The target is a DUF5105 domain-containing protein from Porphyromonas.

Target sequence: MLIGLLLATLTSCGGKDPKEVAEEAVKAELNGDLEQFYDLLTQEDKDAMTLENFKHFYTIPDELADAIELIPEVKESIKVDKFTSSVNGETATVTYFIYLPDLEKIGNLSLEDAKTILSMKSHRLKDLPEEIQNKIKESVKKDGVPTRSYDRSLKLKREGDEWRVFLDLANQVNSRMVKSVYVQNN

Starting nanobody, numbered sequentially along the chain: QVQLQESGGGLVQPGGSLRLSCAASGFIYSSPVESWVRQAPGEGREWVSFIDTRDGKTYYADSVKGRFTIARDNVKNTLYLLMDSLKSDDTAVYYCAKDGLDENAQPKLYWGQGTQVTVSS

A model of the two together, with the target as the first chain:
Amino acid sequence: MLIGLLLATLTSCGGKDPKEVAEEAVKAELNGDLEQFYDLLTQEDKDAMTLENFKHFYTIPDELADAIELIPEVKESIKVDKFTSSVNGETATVTYFIYLPDLEKIGNLSLEDAKTILSMKSHRLKDLPEEIQNKIKESVKKDGVPTRSYDRSLKLKREGDEWRVFLDLANQVNSRMVKSVYVQNN
Amino acid sequence: QVQLQESGGGLVQPGGSLRLSCAASGFIYSSPVESWVRQAPGEGREWVSFIDTRDGKTYYADSVKGRFTIARDNVKNTLYLLMDSLKSDDTAVYYCAKDGLDENAQPKLYWGQGTQVTVSS
């Protein structure tokens, strides 16, 4: 009993498996917890991009953020499931399904109305034509938020006793983000 | 189908000005960040500027600060780079870049084909 308990704690102290790390990272991404998501990245990715730059580039899509602000139920329609891992030595791949709102179908709006909403820089509820706002809200109240499903994947690498998400930021952002972003506005 | 299309490059004398344009289409979901990146002959790609569409704040590499201005026209869905006081070392192919989701809702960085800027006396 004592030896078995010690062995169990040793195996559990080895950290989370790739599936658990991926689930945590995706949850952080979808909740907008970008600091938590960044903390789950490999050191190689952290060396390639600062947290400040990561917050600019790895945030929720613009069109989705706009829809959530107008219709809070849109956020609740985003779901993930069916995480499956495949481990190959020091690397792993985790696949999962994500359900995203189908913004082209929401509110059963005309194409022109939908383009107007998605193209606006000011997405305050008061700034949209009231007729459009009411159409969207009534459609969501009656029928909910239409969604589509997608297959997503994450790659992970082992770092010591832990698994970390590997985005390969050095190769994707070398021309943009090898250096710190200089903040200079006004 | 996602497309990014740069235009407005050309030959200009030192001290001159150019306006680059990037038309974006086909994005269903995209990042709030839109960027200009350049590649000089024999060099790697170097970021130039980006705008965060959530708050309209703009960011610049030190090498172009005070000379270049990034701007967005939301009606035309077009990103601009206004380049003033051009120098010979601004000679490069200029690309616009925008993050979005691919057909599997995976993050992907999209690039245009680029437009050549040449600063020469």

All structures and binding outcomes here are computed predictions, with no measurements behind them.

## Step 1: positions 59 and 106

What does Y59L/Q106K do to the starting nanobody?

Result: Predicted affinity falls sharply. In the starting design, Tyr59 of CDR2 rests against target His56, while Gln106 of CDR3 lies against target Arg152 and hydrogen-bonds to the backbone of target Ser153. The variant cannot be placed reliably, so its contacts are unknown. Losing the aromatic ring or bringing a lysine near an arginine could each be costly. The starting nanobody remains the working design.

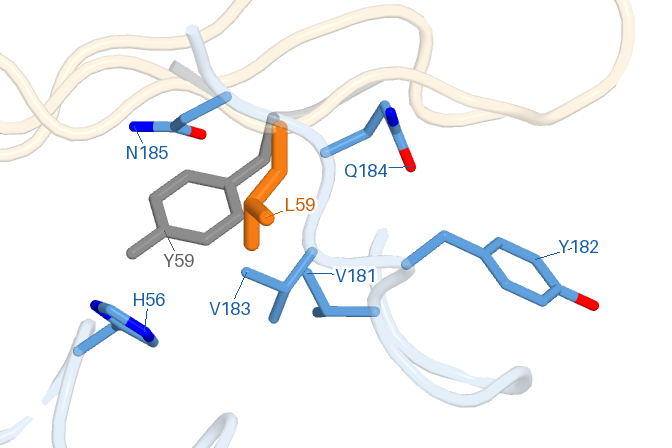
Y59L is overlaid on the earlier pose near target His56, with the old side chain in gray, the new one in orange and target residues in blue. The close-ups each come from a single predicted structure, whose polar contacts are dashed; the text goes by what most predictions agree on, which may be fewer bonds.

## Step 2: positions 99 and 103

How does the nanobody respond to D99N/E103I, which removes two negative charges from CDR3?

Result: The pair is predicted to be deleterious and is dropped. Binder Asp99 only grazes target Phe57, and binder Glu103 only grazes target Tyr150. No dependable binding pose emerges for the variant, and such light original contacts do not explain the loss.

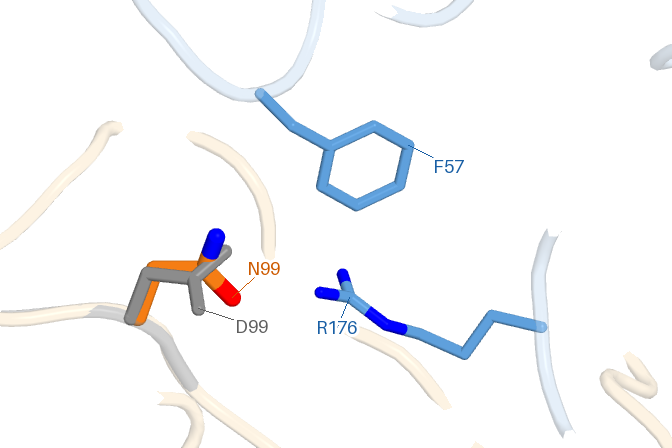
D99N is superimposed on the earlier pose beside target Phe57 and Arg176.

## Step 3: positions 50 and 59

What happens when F50M/Y59R replaces two aromatic residues in CDR2?

Result: The combination is computed to be unfavorable, so the working design stands. Binder Phe50 and Tyr59 both lean on target His56, and Phe50 also meets target Phe57. The variant's position is uncertain, but flexible methionine and arginine may fit these target rings less well than flat aromatic side chains do.

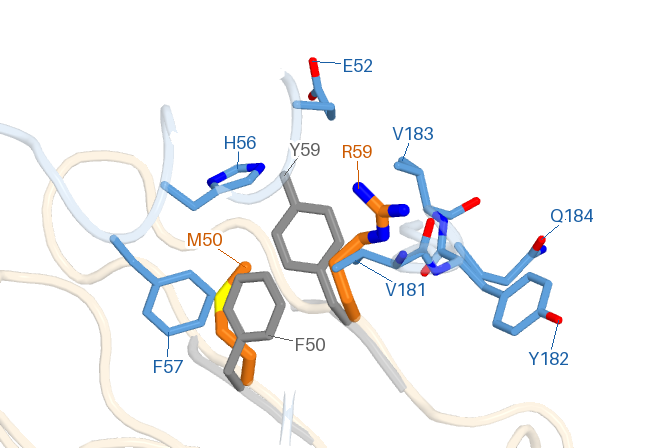
F50M/Y59R is laid over the earlier pose, with target Glu52, His56 and Phe57 among the residues drawn.

## Step 4: positions 57 and 99

How does D99N fare with a different partner, in K57T/D99N?

Result: Predicted affinity rises, and this becomes the working design. In CDR2, Lys57 has no steady contact with the target, whereas the shorter Thr57 settles against target His56, and the pose shifts. Binder Asn99 brushes target Phe57 just as the aspartate does. The new threonine contact is a plausible source of the gain, although neither change is tested alone.

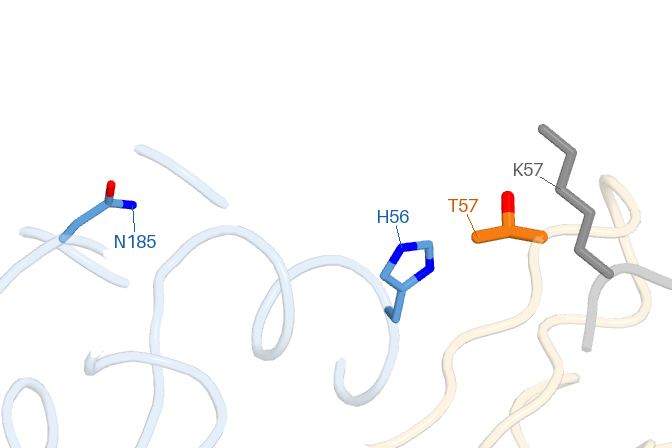
K57T is shown with target His56 and Asn185.

## Step 5: positions 33 and 104

What is the effect of V33T/N104D, in CDR1 and CDR3?

Result: These changes are predicted to be deleterious and are set aside. Like the valine, binder Thr33 sits against target His56 and Phe57, and it adds a hydrogen bond to the His56 backbone. The pose shifts, and binder Arg54 gains a hydrogen bond to target Thr59. Binder Asp104 keeps the asparagine's faint contact with target Tyr150 and Asp151, but not with Arg152. The new bonds may fail to repay the cost of burying a hydroxyl or placing an acid near Asp151.

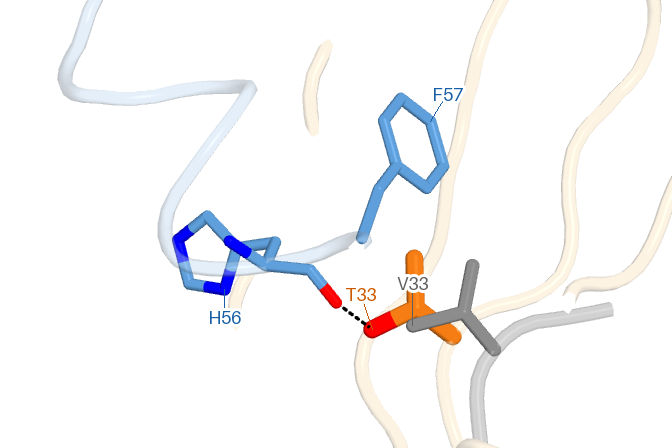
V33T appears beside target His56 and Phe57.

## Step 6: position 109

What does a larger, aromatic side chain do in L109Y?

Result: This single change is computed to be strongly unfavorable, so the leucine stays. Leu109 of CDR3 nestles against Gln172 in a target helix. With tyrosine there, no reliable pose is found, which suggests that the site has little room for a long, rigid ring.

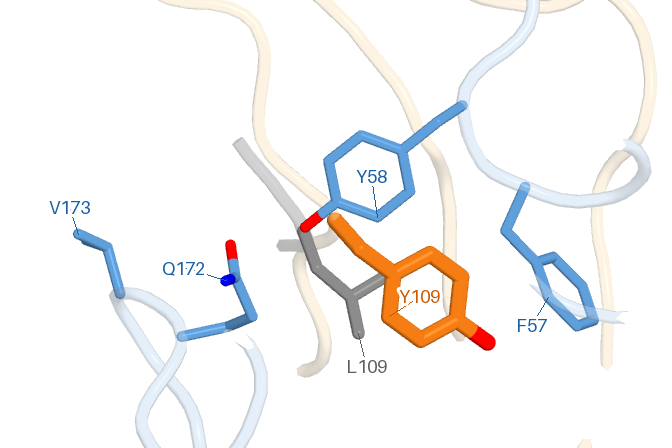
L109Y is drawn with target Phe57, Tyr58, Gln172 and Val173.

## Step 7: position 101

What follows when L101S puts a small polar residue into CDR3?

Result: Predicted affinity falls steeply, and the change is discarded. Binder Leu101 makes only glancing contact with target Leu100 and Arg152, yet the serine variant has no well-defined pose. Those contacts hardly account for so large an effect. The leucine may help shape the loop or shield a nonpolar surface from water.

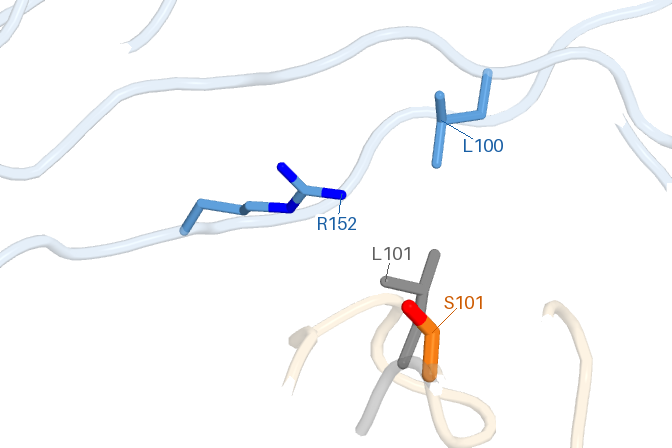
L101S is seen with target Leu100 and Arg152.

## Step 8: positions 29 and 31

How does Y29F/S31V, which strips two hydroxyls from CDR1, affect the design?

Result: The pair is predicted to be beneficial and joins the working design. Binder Phe29 keeps the tyrosine's contacts with target Pro61, Glu63, Leu64 and Leu103, giving up a hydrogen bond to the backbone of target Pro101. Binder Val31 skims target His56, Phe57 and Thr59 as serine does, and now Pro61 too. At target Thr59, binder Arg54 gains a hydrogen bond while binder Pro32 loses contact. A less polar loop may suit this largely hydrophobic patch, though the two changes cannot be credited separately.

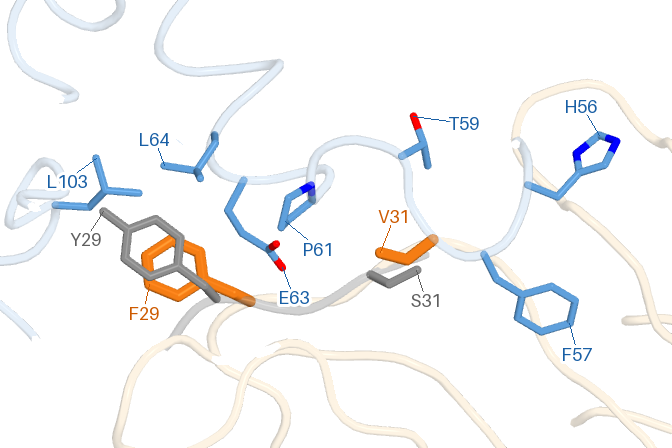
Y29F/S31V is shown among target His56, Phe57, Thr59, Pro61, Glu63, Leu64 and Leu103.

## Step 9: positions 30 and 101

What comes of S30E/L101F, an acid in CDR1 and a ring in CDR3?

Result: The combination is computed to be highly unfavorable and is not kept. The backbone of binder Ser30 hydrogen-bonds to target Glu63 and to the backbone of target Asp62, and binder Leu101 now rests on target Pro61. The variant cannot be positioned with confidence. Glutamate might be repelled by the two target acids, but added bulk at either position could also be responsible.

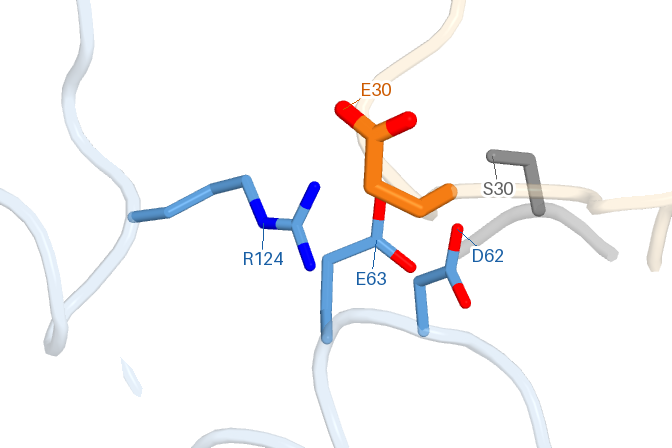
S30E is overlaid on the earlier pose near target Asp62, Glu63 and Arg124.

## Step 10: positions 35 and 105

How does the working design take S35D/A105L?

Result: There is a large fall in predicted affinity, and neither change is retained. Ala105 of CDR3 fits against target Tyr150, with its backbone hydrogen-bonded to target Arg152, while Ser35 of CDR1 just reaches target Phe57. The variant lacks a trustworthy pose. Leucine may crowd the target strand, or aspartate may bury a charge without a partner.

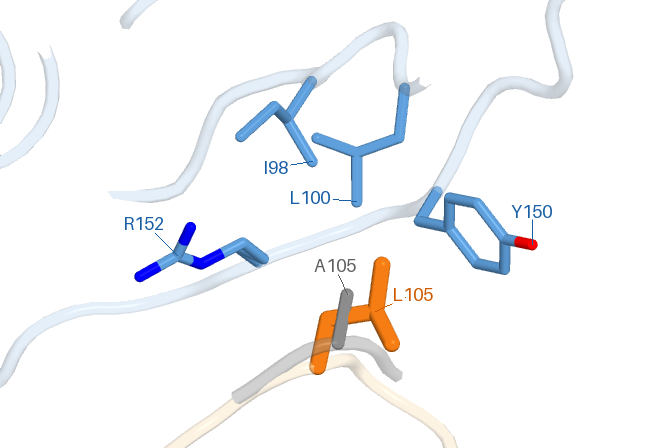
A105L is drawn with target Ile98, Leu100, Tyr150 and Arg152.

## Step 11: positions 32 and 33

What do the neighboring CDR1 changes P32K/V33I do?

Result: They are predicted to be strongly deleterious and are dropped. Binder Lys32 keeps the proline's contact with target Asp62, and binder Ile33 still meets target His56 and Phe57, but the pose moves. The binder loses the hydrogen bonds from Ser30 to target Asp62 and from Asp52 to target His56, along with the contact of Phe50 with target Phe57. New bonds from binder Arg45 and Asn99 to the backbones of target Ala170 and Phe57, respectively, apparently do not compensate. Proline's rigidity or valine's smaller size may keep the loop aligned.

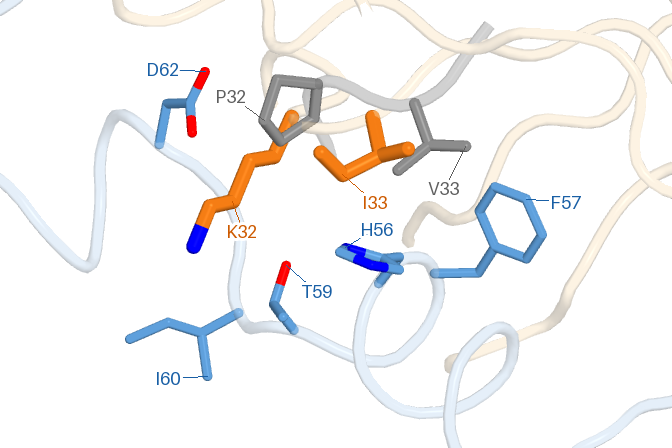
P32K/V33I appears with target His56, Phe57, Thr59, Ile60 and Asp62.

## Step 12: positions 57 and 105

What if T57S/A105I shrinks one side chain and enlarges another?

Result: Predicted affinity falls markedly, leaving the working design as it is. Binder Thr57 contacts target His56, and binder Ala105 contacts target Tyr150 and Arg152, but the variant has no reliable placement. Together with step 10, this suggests limited space at position 105, although both steps include a second change, here the loss of threonine's methyl group.

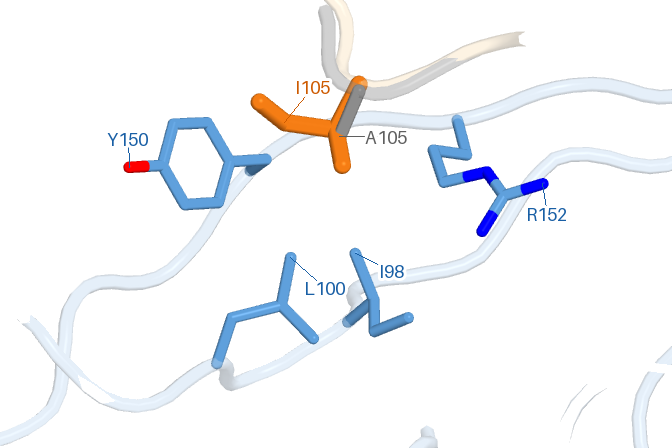
A105I is shown beside target Ile98, Leu100, Tyr150 and Arg152.

## Step 13: positions 50 and 101

How do the new rings of F50H/L101W perform?

Result: The pair is computed to be very unfavorable and is left behind. Binder Trp101 keeps the leucine's contact with target Pro61 and extends to target Leu64 and Leu100. Binder His50, however, only grazes target His56, where phenylalanine lies against both His56 and Phe57.

In the shifted pose, binder Phe29 leaves target Leu64, and target Asp62 loses its backbone bond to binder Ser30 and its contact with binder Pro32. Binder Thr53 gains a hydrogen bond to Asp62, but binder Arg54 approaches the similarly charged target Arg124. The tryptophan's wider reach seems not to offset the disruption elsewhere.

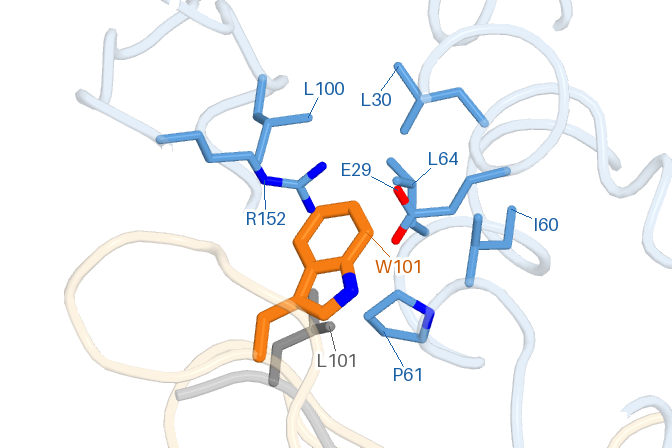
L101W is drawn among target residues including Ile60, Pro61, Leu64 and Leu100.

## Step 14: positions 50 and 55

What does F50V/D55N do in CDR2?

Result: It is predicted to be highly deleterious and is not adopted. Binder Phe50 spans target His56 and Phe57, whereas binder Asp55 only skirts His56. The variant's contacts cannot be assigned with confidence. Methionine, histidine and valine at position 50 all accompany predicted losses, which points to a need for the phenyl ring, though none is tried alone.

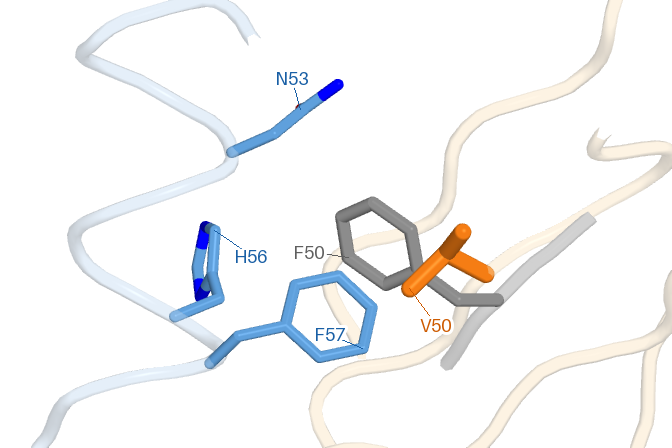
F50V is superimposed on the earlier pose with target Asn53, His56 and Phe57.

## Step 15: position 30

What happens when S30R puts a positive charge into CDR1?

Result: Predicted affinity falls sharply, so serine is retained. Binder Arg30 preserves the serine's backbone hydrogen bonds to target Asp62 and Glu63 and adds a salt bridge to Glu63, so the contacts do not explain the outcome. A preference for a small residue here would fit both this step and the glutamate of step 9.

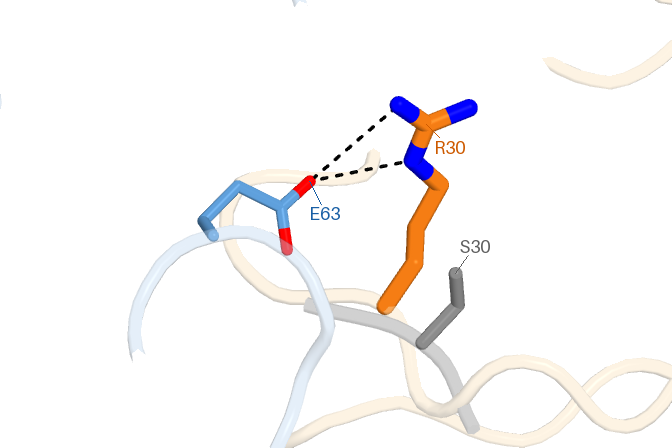
S30R is shown next to target Glu63.

## Step 16: position 52

What is the effect of D52N, which swaps an acid for its amide in CDR2?

Result: The change is computed to be favorable and is carried forward. Binder Asn52 touches and hydrogen-bonds to target His56, as the aspartate does, and binder Pro32 regains its contact with target Thr59. A neutral amide may supply the same bond at a lower cost of shedding water.

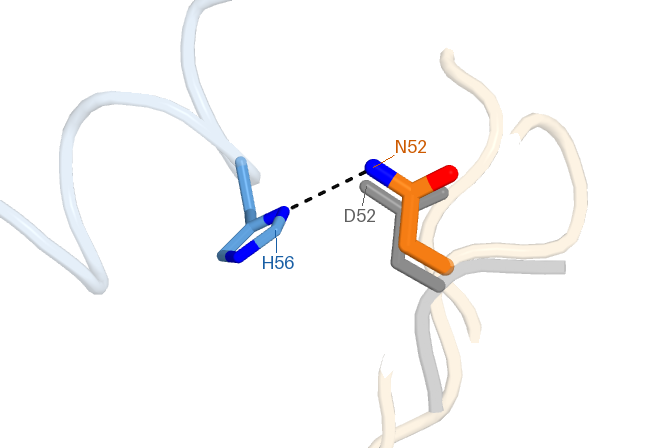
D52N is shown next to target His56.

## What does this target want from a binder?

The best design overall carries Y29F/S31V/D52N/K57T/D99N, and its predicted affinity is far above that of the start, with a confidently modelled interface.

Final sequence: QVQLQESGGGLVQPGGSLRLSCAASGFIFSVPVESWVRQAPGEGREWVSFINTRDGTTYYADSVKGRFTIARDNVKNTLYLLMDSLKSDDTAVYYCAKNGLDENAQPKLYWGQGTQVTVSS

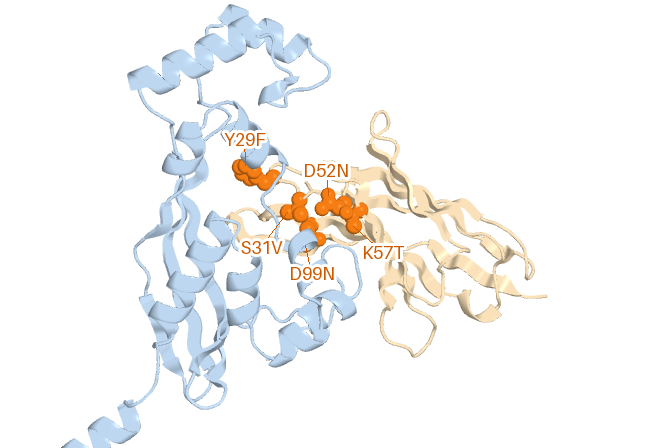
The final complex shows the target in pale blue and the binder in pale orange, with side chains that differ from the start as orange spheres.

The predictions favor surrounding target His56 and Phe57 with uncharged side chains. On the binder, these are aromatic Phe50 and framework Trp47, compact Val31 and Val33, and polar Asn52 and Thr57. Of the retained changes, only D52N shows its predicted benefit in isolation.

Along the target stretch from Thr59 to Leu64, they favor a hydrophobic ring at binder position 29, a small Ser30 with its backbone bonded to the target, a rigid Pro32 and a leucine at 101. Binder Arg54 adds hydrogen bonds to target Thr59 and Ile60 and a salt bridge to target Asp62. At the target strand from Tyr150 to Ser153, the favored design keeps the binder's small Ala105 and hydrogen-bonding Gln106.

The predictions argue most directly against arginine at binder position 30, serine at 101 and tyrosine at 109. Paired changes also caution against replacing Phe50, Tyr59 or Val33, or enlarging Ala105. An extra hydrogen bond or salt bridge does not assure a predicted gain, and the changes favored here are modest ones that largely preserve the existing fit.